# Sequence variants of a minibinder against KhpA

The target was the bacterial RNA-binding protein KhpA.

Target sequence: MRYFLELVLQRLIRHPDDVDLRQIEETGHTTFQISVHPEDIGRVIGRNGKTINAIRGVLNAAGSRSDTRVTVQLFENSAA

Starting binder sequence: SSLREILRSIREVLEEVLEEEGIEEGDDSLIDLIVIMIGKLLEVKRAKTAEEIVNAARIVVKHYLSEDVVEYFESKLRERLGDVL

Here is the predicted structure of the unmutated complex.
Amino acid sequence: MRYFLELVLQRLIRHPDDVDLRQIEETGHTTFQISVHPEDIGRVIGRNGKTINAIRGVLNAAGSRSDTRVTVQLFENSAA
Amino acid sequence: SSLREILRSIREVLEEVLEEEGIEEGDDSLIDLIVIMIGKLLEVKRAKTAEEIVNAARIVVKHYLSEDVVEYFESKLRERLGDVL
Repeated sequence: MRYFLELVLQRLIRHPDDVDLRQIEETGHTTFQISVHPEDIGRVIGRNGKTINAIRGVLNAAGSRSDTRVTVQLFENSAA
Repeated sequence: SSLREILRSIREVLEEVLEEEGIEEGDDSLIDLIVIMIGKLLEVKRAKTAEEIVNAARIVVKHYLSEDVVEYFESKLRERLGDVL
């Protein structure tokens, strides 16, 4: 799951130095916290949330093989 | 058939459908992204049959295409996979 997110973010973002991907593992629940540059947030979300929802769909399909729910939280890194 | 050939077929069908529906696609990055996501689903679901592959592709493309276009995409992909599988 983590490597898949890294590949997806690599295609979406233009400010890789400002990307932070944090993975929090709990029994039956994995949370990914994605922080990106403010200029990249719209690309990760996509129009009407299309892209972030597709990403969530793929990750939850992956999690279901191990009875794991997957949550994706998206944040902007602080502006100057 | 290899995963690479399957993903190439998915990409080709997606490109054809987008062009035929008049959906302007000026950025191969979106198509690459969709194919990457489908590839992950094929791996996770261990999709082997045409129907399994089509169902995995639907999970992703339904976020980007209208229902009628998704059904057309599925039909076209199923036909194309007949040549690969």

All structures and changes in binding described here were predicted computationally, and none was measured in an experiment.

## 1. R46E

The first candidate carried R46E, at a binder loop position where arginine lay near another positive charge, target R65. It ranked about level with the starting design, which remained the parent sequence. E46 formed a salt bridge with target R65, but the pairing brought no evident benefit, perhaps because water screens charges at this site.

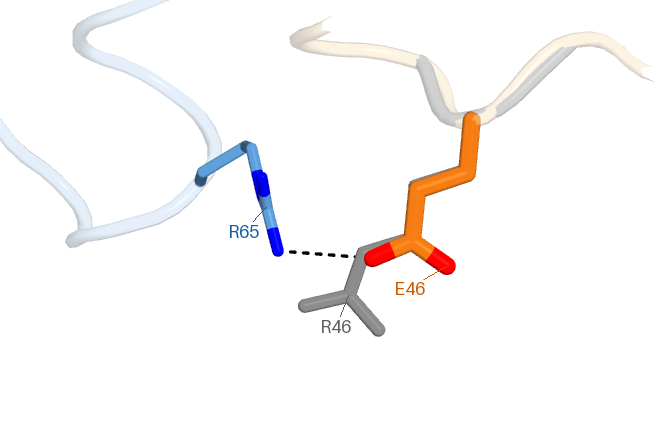
R46E beside target R65, with the old side chain in gray, the new one in orange and the target residue in blue. These views use one predicted model apiece and draw its polar contacts as dashes; a bond that most other predictions lack is treated as absent in the text.

## 2. L41F

L41F enlarged a leucine in binder helix 2 that rested against target V58. The candidate was predicted to bind more weakly and was set aside. F41 reached target V58, A61 and A62, and binder K40 and I59 gained contacts. However, binder L33 lost target V8, binder M37 lost target I55 and V58, and binder K45 approached the like-charged target R65. The ring may have shifted the helix out of its earlier fit.

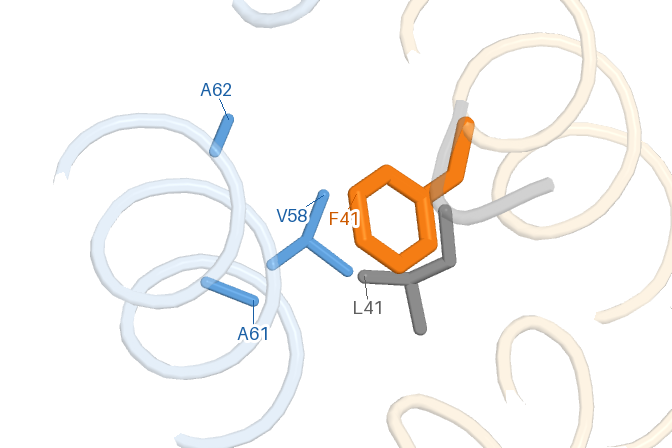
L41F with target V58, A61 and A62.

## 3. M37Y

M37Y replaced a helix 2 methionine that lay among target F4, A54, I55 and V58. The edit was predicted to be severely damaging and was dropped. No reliable bound arrangement emerged, so new contacts could not be assigned. A rigid, hydroxyl-bearing ring probably fitted poorly into a nonpolar site that had accommodated a flexible chain.

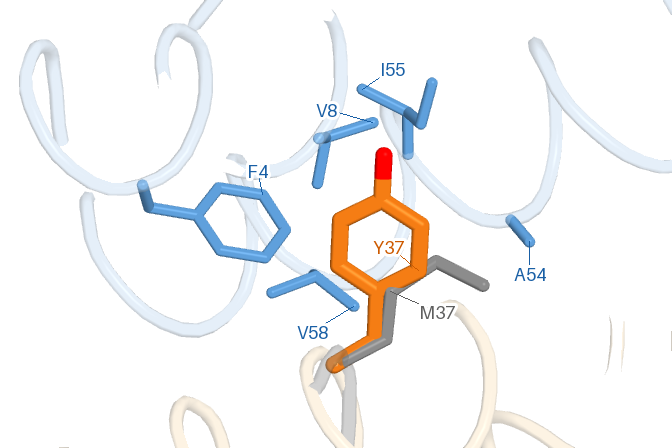
M37Y overlaid on the parent pose, with target F4, V8, A54, I55 and V58.

## 4. M37D

M37D put aspartate in place of the same methionine, which touched target F4, A54, I55 and V58. This candidate ranked far worse than the parent sequence, and M37 stayed. Again the binder could not be placed with any certainty. Aspartate would shorten the side chain and bury a charge among hydrophobic groups, either of which could explain the loss.

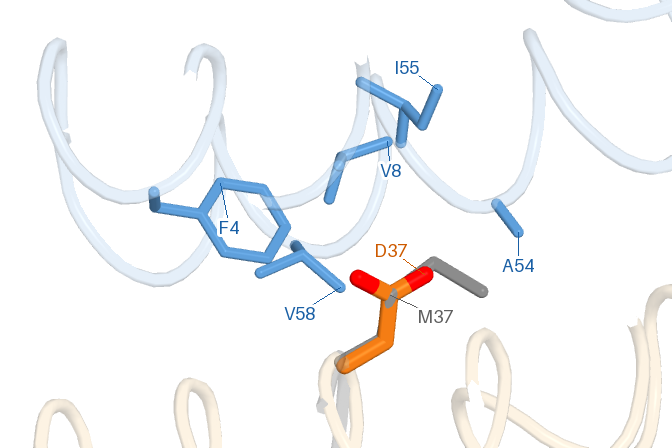
M37D overlaid on the parent pose, with target F4, V8, A54, I55 and V58.

## 5. Y64T

In binder helix 3, Y64T replaced a tyrosine that lay against target K50 and A54 and hydrogen-bonded to target T51. By the model, the candidate was much less likely to bind, and it was discarded. Its position on the target was uncertain. Threonine retains a hydroxyl but is presumably too short to reproduce either the hydrogen bond or the packing of the ring.

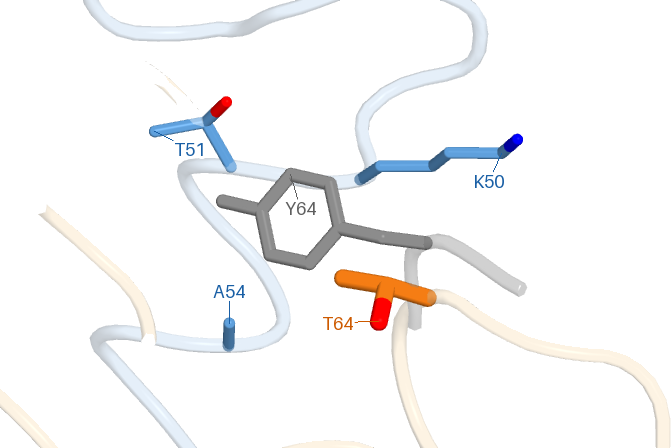
Y64T with target K50, T51 and A54.

## 6. K40Y

K40Y exchanged a helix 2 lysine that ran alongside target F4 and V58. The candidate was predicted to bind far more tightly and became the parent sequence. Y40 kept both contacts, added target A62 and hydrogen-bonded to the backbone of target M1. An aromatic ring probably filled this nonpolar patch better than a slender, charged chain. Elsewhere, binder E25 paired with target K50 and binder I59 met target A61, while binder M37 and V44 lost touch with target I55 and R65, respectively.

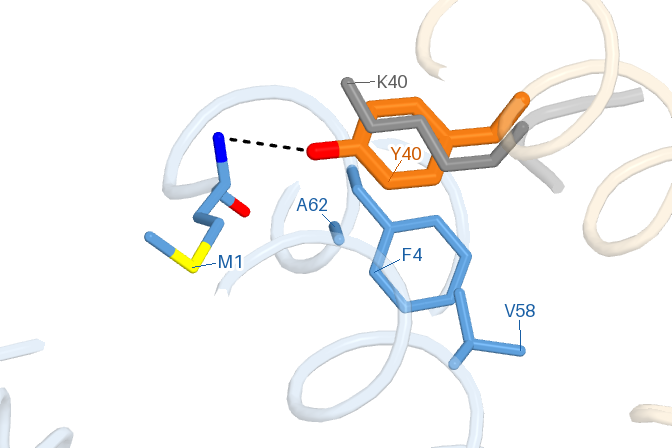
K40Y with target M1, F4, V58 and A62.

## 7. H63Y

H63Y altered a helix 3 histidine that contacted target N53 and A54. The ranking hardly moved, and the edit was not kept. Y63 held those contacts and extended to target G57, while the salt bridge between binder E25 and target K50 disappeared. These changes may have offset each other, or both may have mattered little.

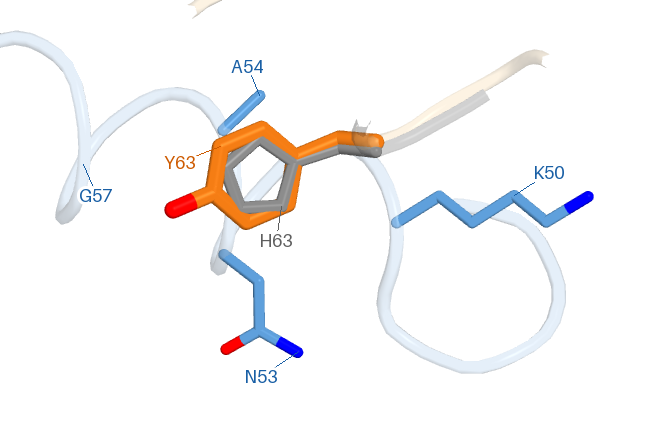
H63Y with target K50, N53, A54 and G57.

## 8. E25L/L33Q

E25L/L33Q changed a loop glutamate paired with target K50 and a helix 2 leucine seated against target V8 and L12. Together the edits ranked far worse, and neither was retained. L25 made no lasting contact, and Q33 touched only target L12. A polar amide on a hydrophobic patch was a plausible cause, although this candidate could not separate that effect from the lost salt bridge.

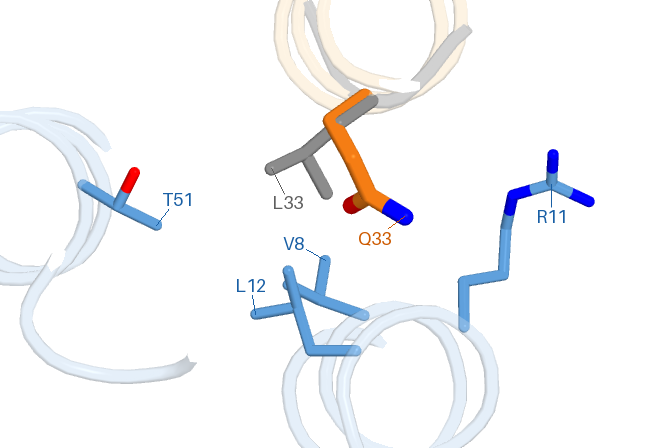
L33Q with target V8, R11, L12 and T51.

## 9. E25W

E25W changed only the loop glutamate that paired with target K50. The edit was predicted to be tolerated, without a gain, and the parent sequence stood. W25 found no stable partner on the target. The salt bridge thus appeared dispensable, which pointed indirectly to L33Q as the main liability in the preceding candidate.

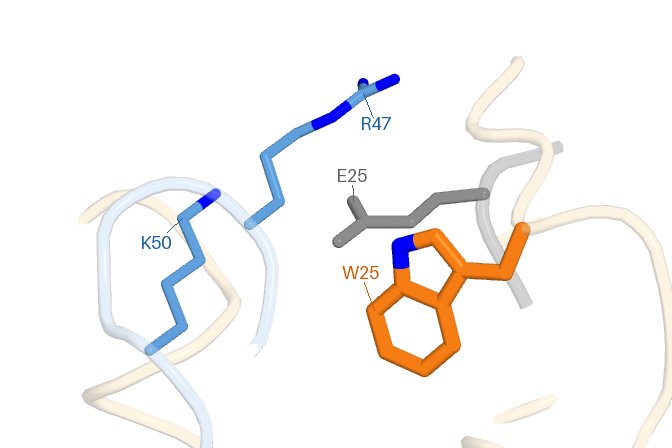
E25W with target R47 and K50.

## 10. K45F

K45F replaced a helix 2 lysine that only grazed target A61 and R65. This edit was predicted to be advantageous and joined K40Y in the parent sequence. F45 settled against both target residues. The ring probably covered the alanine methyl group and the hydrocarbon part of the arginine, and removing a positive charge near that arginine may also have helped.

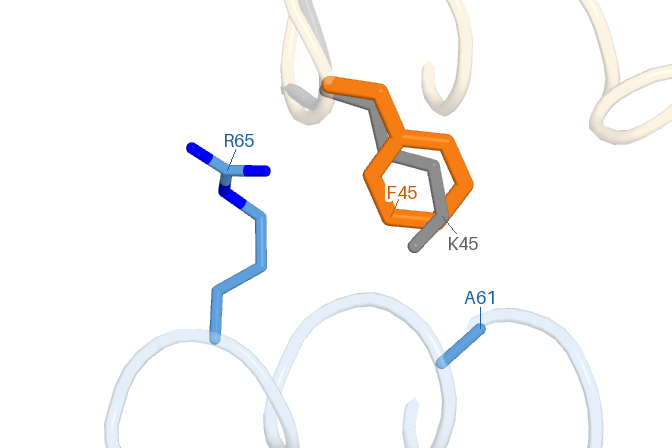
K45F with target A61 and R65.

## 11. I36M

I36M altered a helix 2 isoleucine whose only steady partner in the current parent sequence was target R11. Predicted binding was essentially unchanged, so isoleucine stayed. M36 spread across target F4, L7, V8 and R11, but binder D32 lost a salt bridge to target R11. The broader contact may have been offset by that loss or by the cost of ordering a flexible chain.

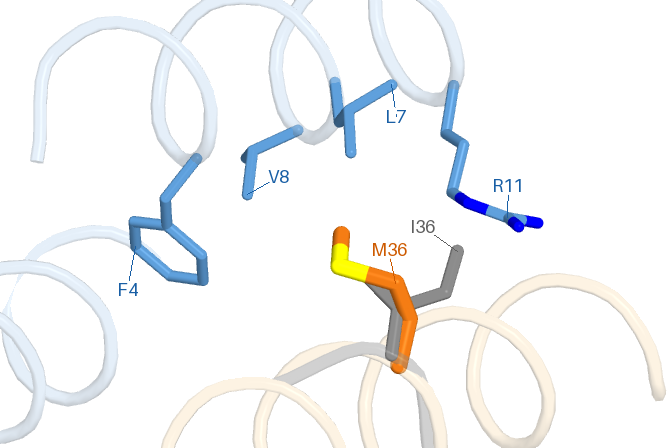
I36M with target F4, L7, V8 and R11.

## 12. Y40V/L41F

Y40V/L41F changed adjacent helix 2 residues. Y40 had contacted target F4, V58, A62 and the M1 backbone, and L41 had contacted target V58. The candidate was predicted to bind far more weakly and was rejected. V40 touched only target F4 and L7, while F41 met target V58 and A61. Binder L33 and M37 lost target V8 and V58, respectively, as with L41F alone. Both edits may have contributed, and a ring at position 41 apparently could not stand in for one at 40.

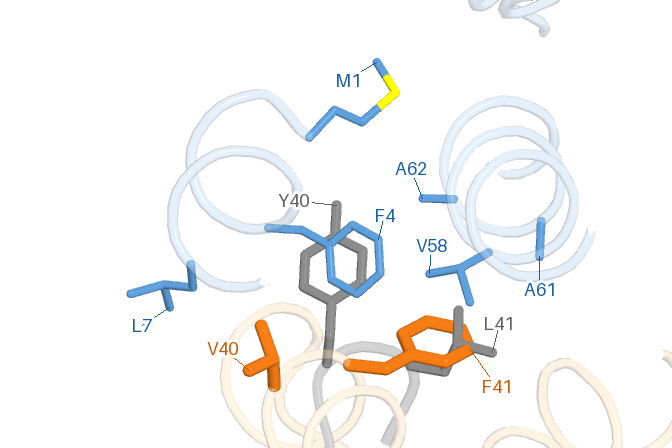
Y40V/L41F with target M1, F4, L7, V58, A61 and A62.

## 13. I36Q

I36Q introduced an amide where isoleucine leaned on target R11. The candidate ranked alongside the parent sequence and did not replace it. Q36 hydrogen-bonded to target R11, which also gained a contact with binder L33. Position 36 probably accepted a polar group because the nearby arginine offered it a partner.

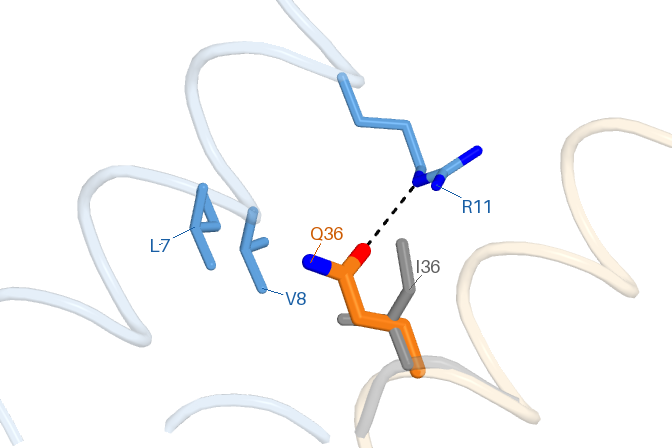
I36Q with target L7, V8 and R11.

## 14. Y40R

Y40R substituted arginine for the tyrosine that spanned target F4, V58 and A62 and bonded to the target M1 backbone. The model judged binding much less likely, and tyrosine was retained. R40 kept only the contact with target F4. Like the original lysine, a long cationic chain seemed poorly matched to this largely nonpolar surface.

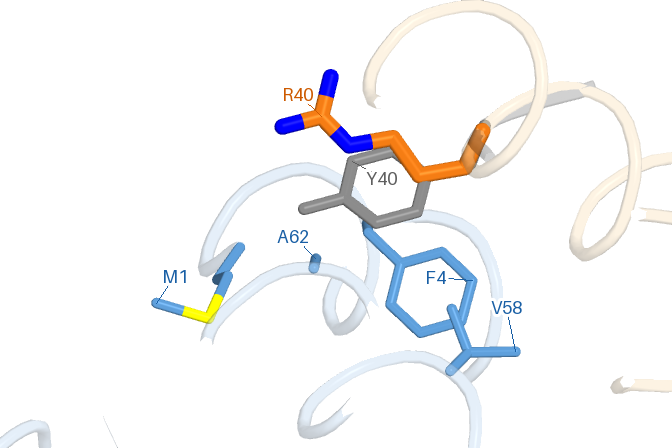
Y40R with target M1, F4, V58 and A62.

## 15. E25R

E25R reversed the charge of the loop glutamate, which in this parent sequence paired with target R47. The edit was predicted to be neutral and was not carried forward. R25 had no persistent target contact. As with tryptophan, losing the salt bridge cost little, possibly because the loop let the side chain turn toward solvent.

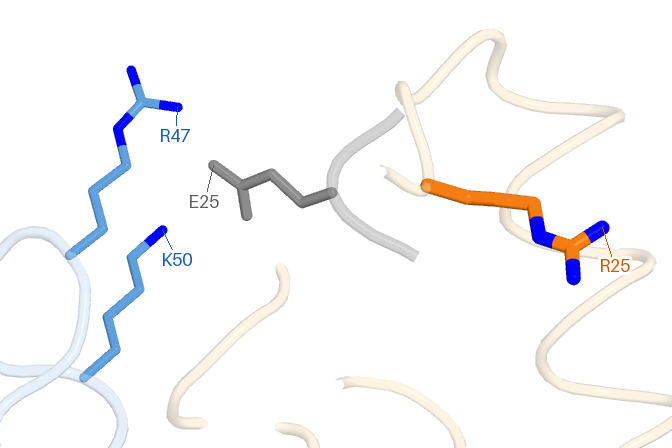
E25R with target R47 and K50.

## 16. L33E

L33E placed a carboxylate where leucine had covered target V8 and L12. The candidate ranked worse, and leucine was kept. E33 left both residues and instead touched and hydrogen-bonded to target T51. Binder Y64 lost its own bond to that threonine, and binder E25 separated from target R47. The new polar contact probably could not repay the loss of hydrophobic packing and the disturbance of binder Y64.

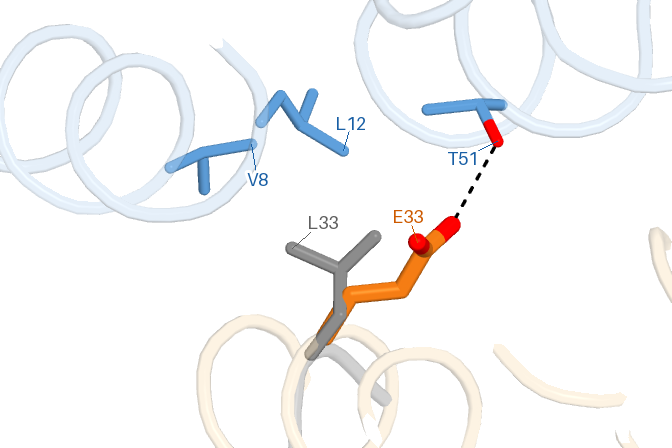
L33E with target V8, L12 and T51.

## 17. G26I/I36F

G26I/I36F changed a loop glycine with no regular target contact and the isoleucine next to target R11. The candidate was predicted to bind more tightly, and both edits entered the parent sequence. I26 made no lasting contact, whereas F36 lay across target F4, L7, V8 and R11. Binder Y64 gained packing against target T51, binder M37 lost target A54, and the salt bridges from binder E25 and D32 to target R47 and R11 disappeared.

The ring was the likelier source of the gain, but neither edit was tested alone. Methionine had reached the same target residues without benefit, so any advantage of phenylalanine may have come from its shape and rigidity.

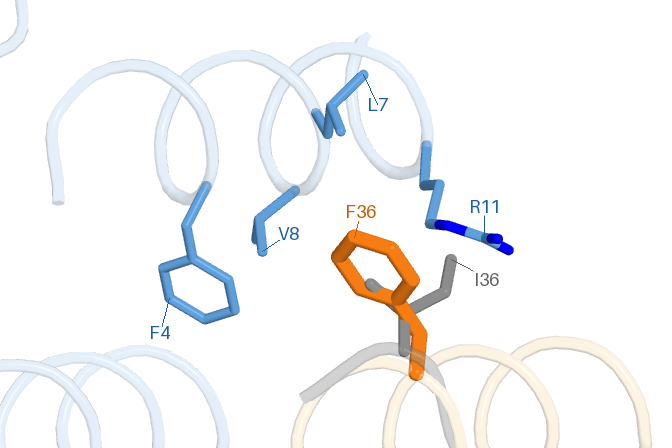
I36F with target F4, L7, V8 and R11.

## 18. E74L

E74L replaced a glutamate in binder helix 4 that lay away from the target. The ranking stayed about the same, and the edit was left out. L74 did not engage the target either, consistent with a position that has little influence on the interface.

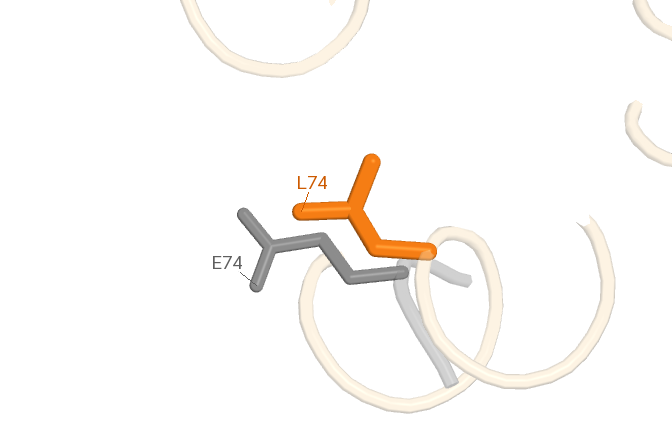
E74L, with no target residue near enough to be drawn.

## 19. Y40F

Y40F removed the hydroxyl from a tyrosine that, in this parent sequence, contacted target F4, V58 and A62 but no longer bonded to target M1. The edit was predicted to be tolerated but gave no advantage, so Y40 remained. F40 preserved the same contacts, suggesting that the ring mattered more than the hydroxyl.

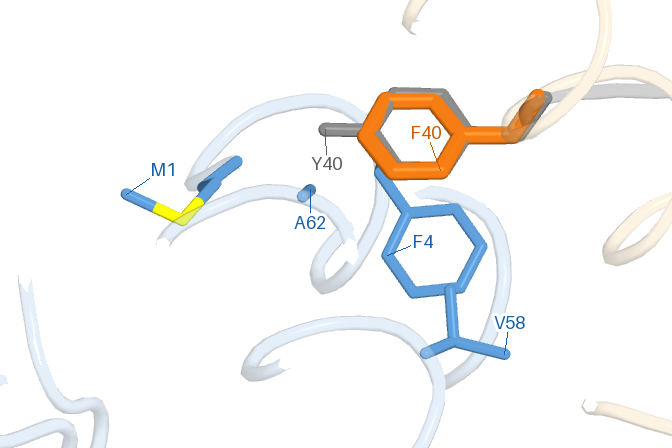
Y40F with target M1, F4, V58 and A62.

## Final design and predicted preferences of KhpA

The best design was candidate 17, which carried G26I/I36F/K40Y/K45F and ranked far better than the starting binder.

Final binder sequence: SSLREILRSIREVLEEVLEEEGIEEIDDSLIDLIVFMIGYLLEVFRAKTAEEIVNAARIVVKHYLSEDVVEYFESKLRERLGDVL

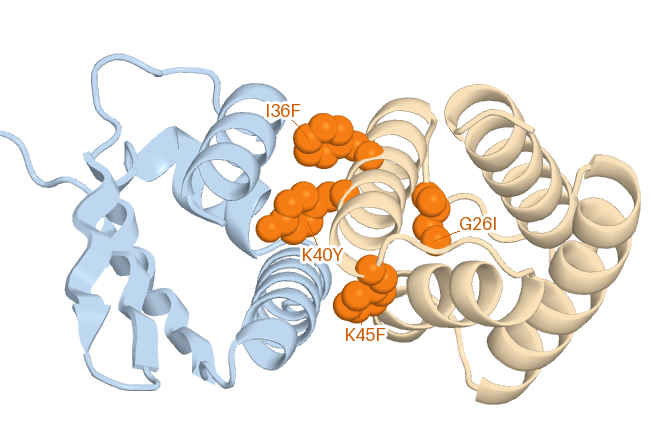
The final complex, with the target in pale blue, the binder in pale orange and side chains that differ from the start as orange spheres.

The predictions favored a hydrophobic face on binder helix 2, laid over target F4, L7, V8, L12, V58, A61 and A62. The clearest preference was for an aromatic ring at binder position 40, either tyrosine or phenylalanine. Phenylalanine was also favored at 45, against target A61 and R65, and probably at the more permissive position 36. Aliphatic chains fared best elsewhere on that face, with leucine at 33 and 41 and methionine at 37. On helix 3, the predictions favored keeping tyrosine at 64, where it could both pack and hydrogen-bond to target T51, while position 63 accepted histidine or tyrosine.

The model disfavored charge at binder positions 33, 37 and 40, the bulky rings tried at 37 and 41, and shortening residue 64 to threonine. Making or breaking salt bridges from binder loop positions 25 and 46 had little effect, so predicted binding appeared to depend mainly on well-fitted nonpolar side chains.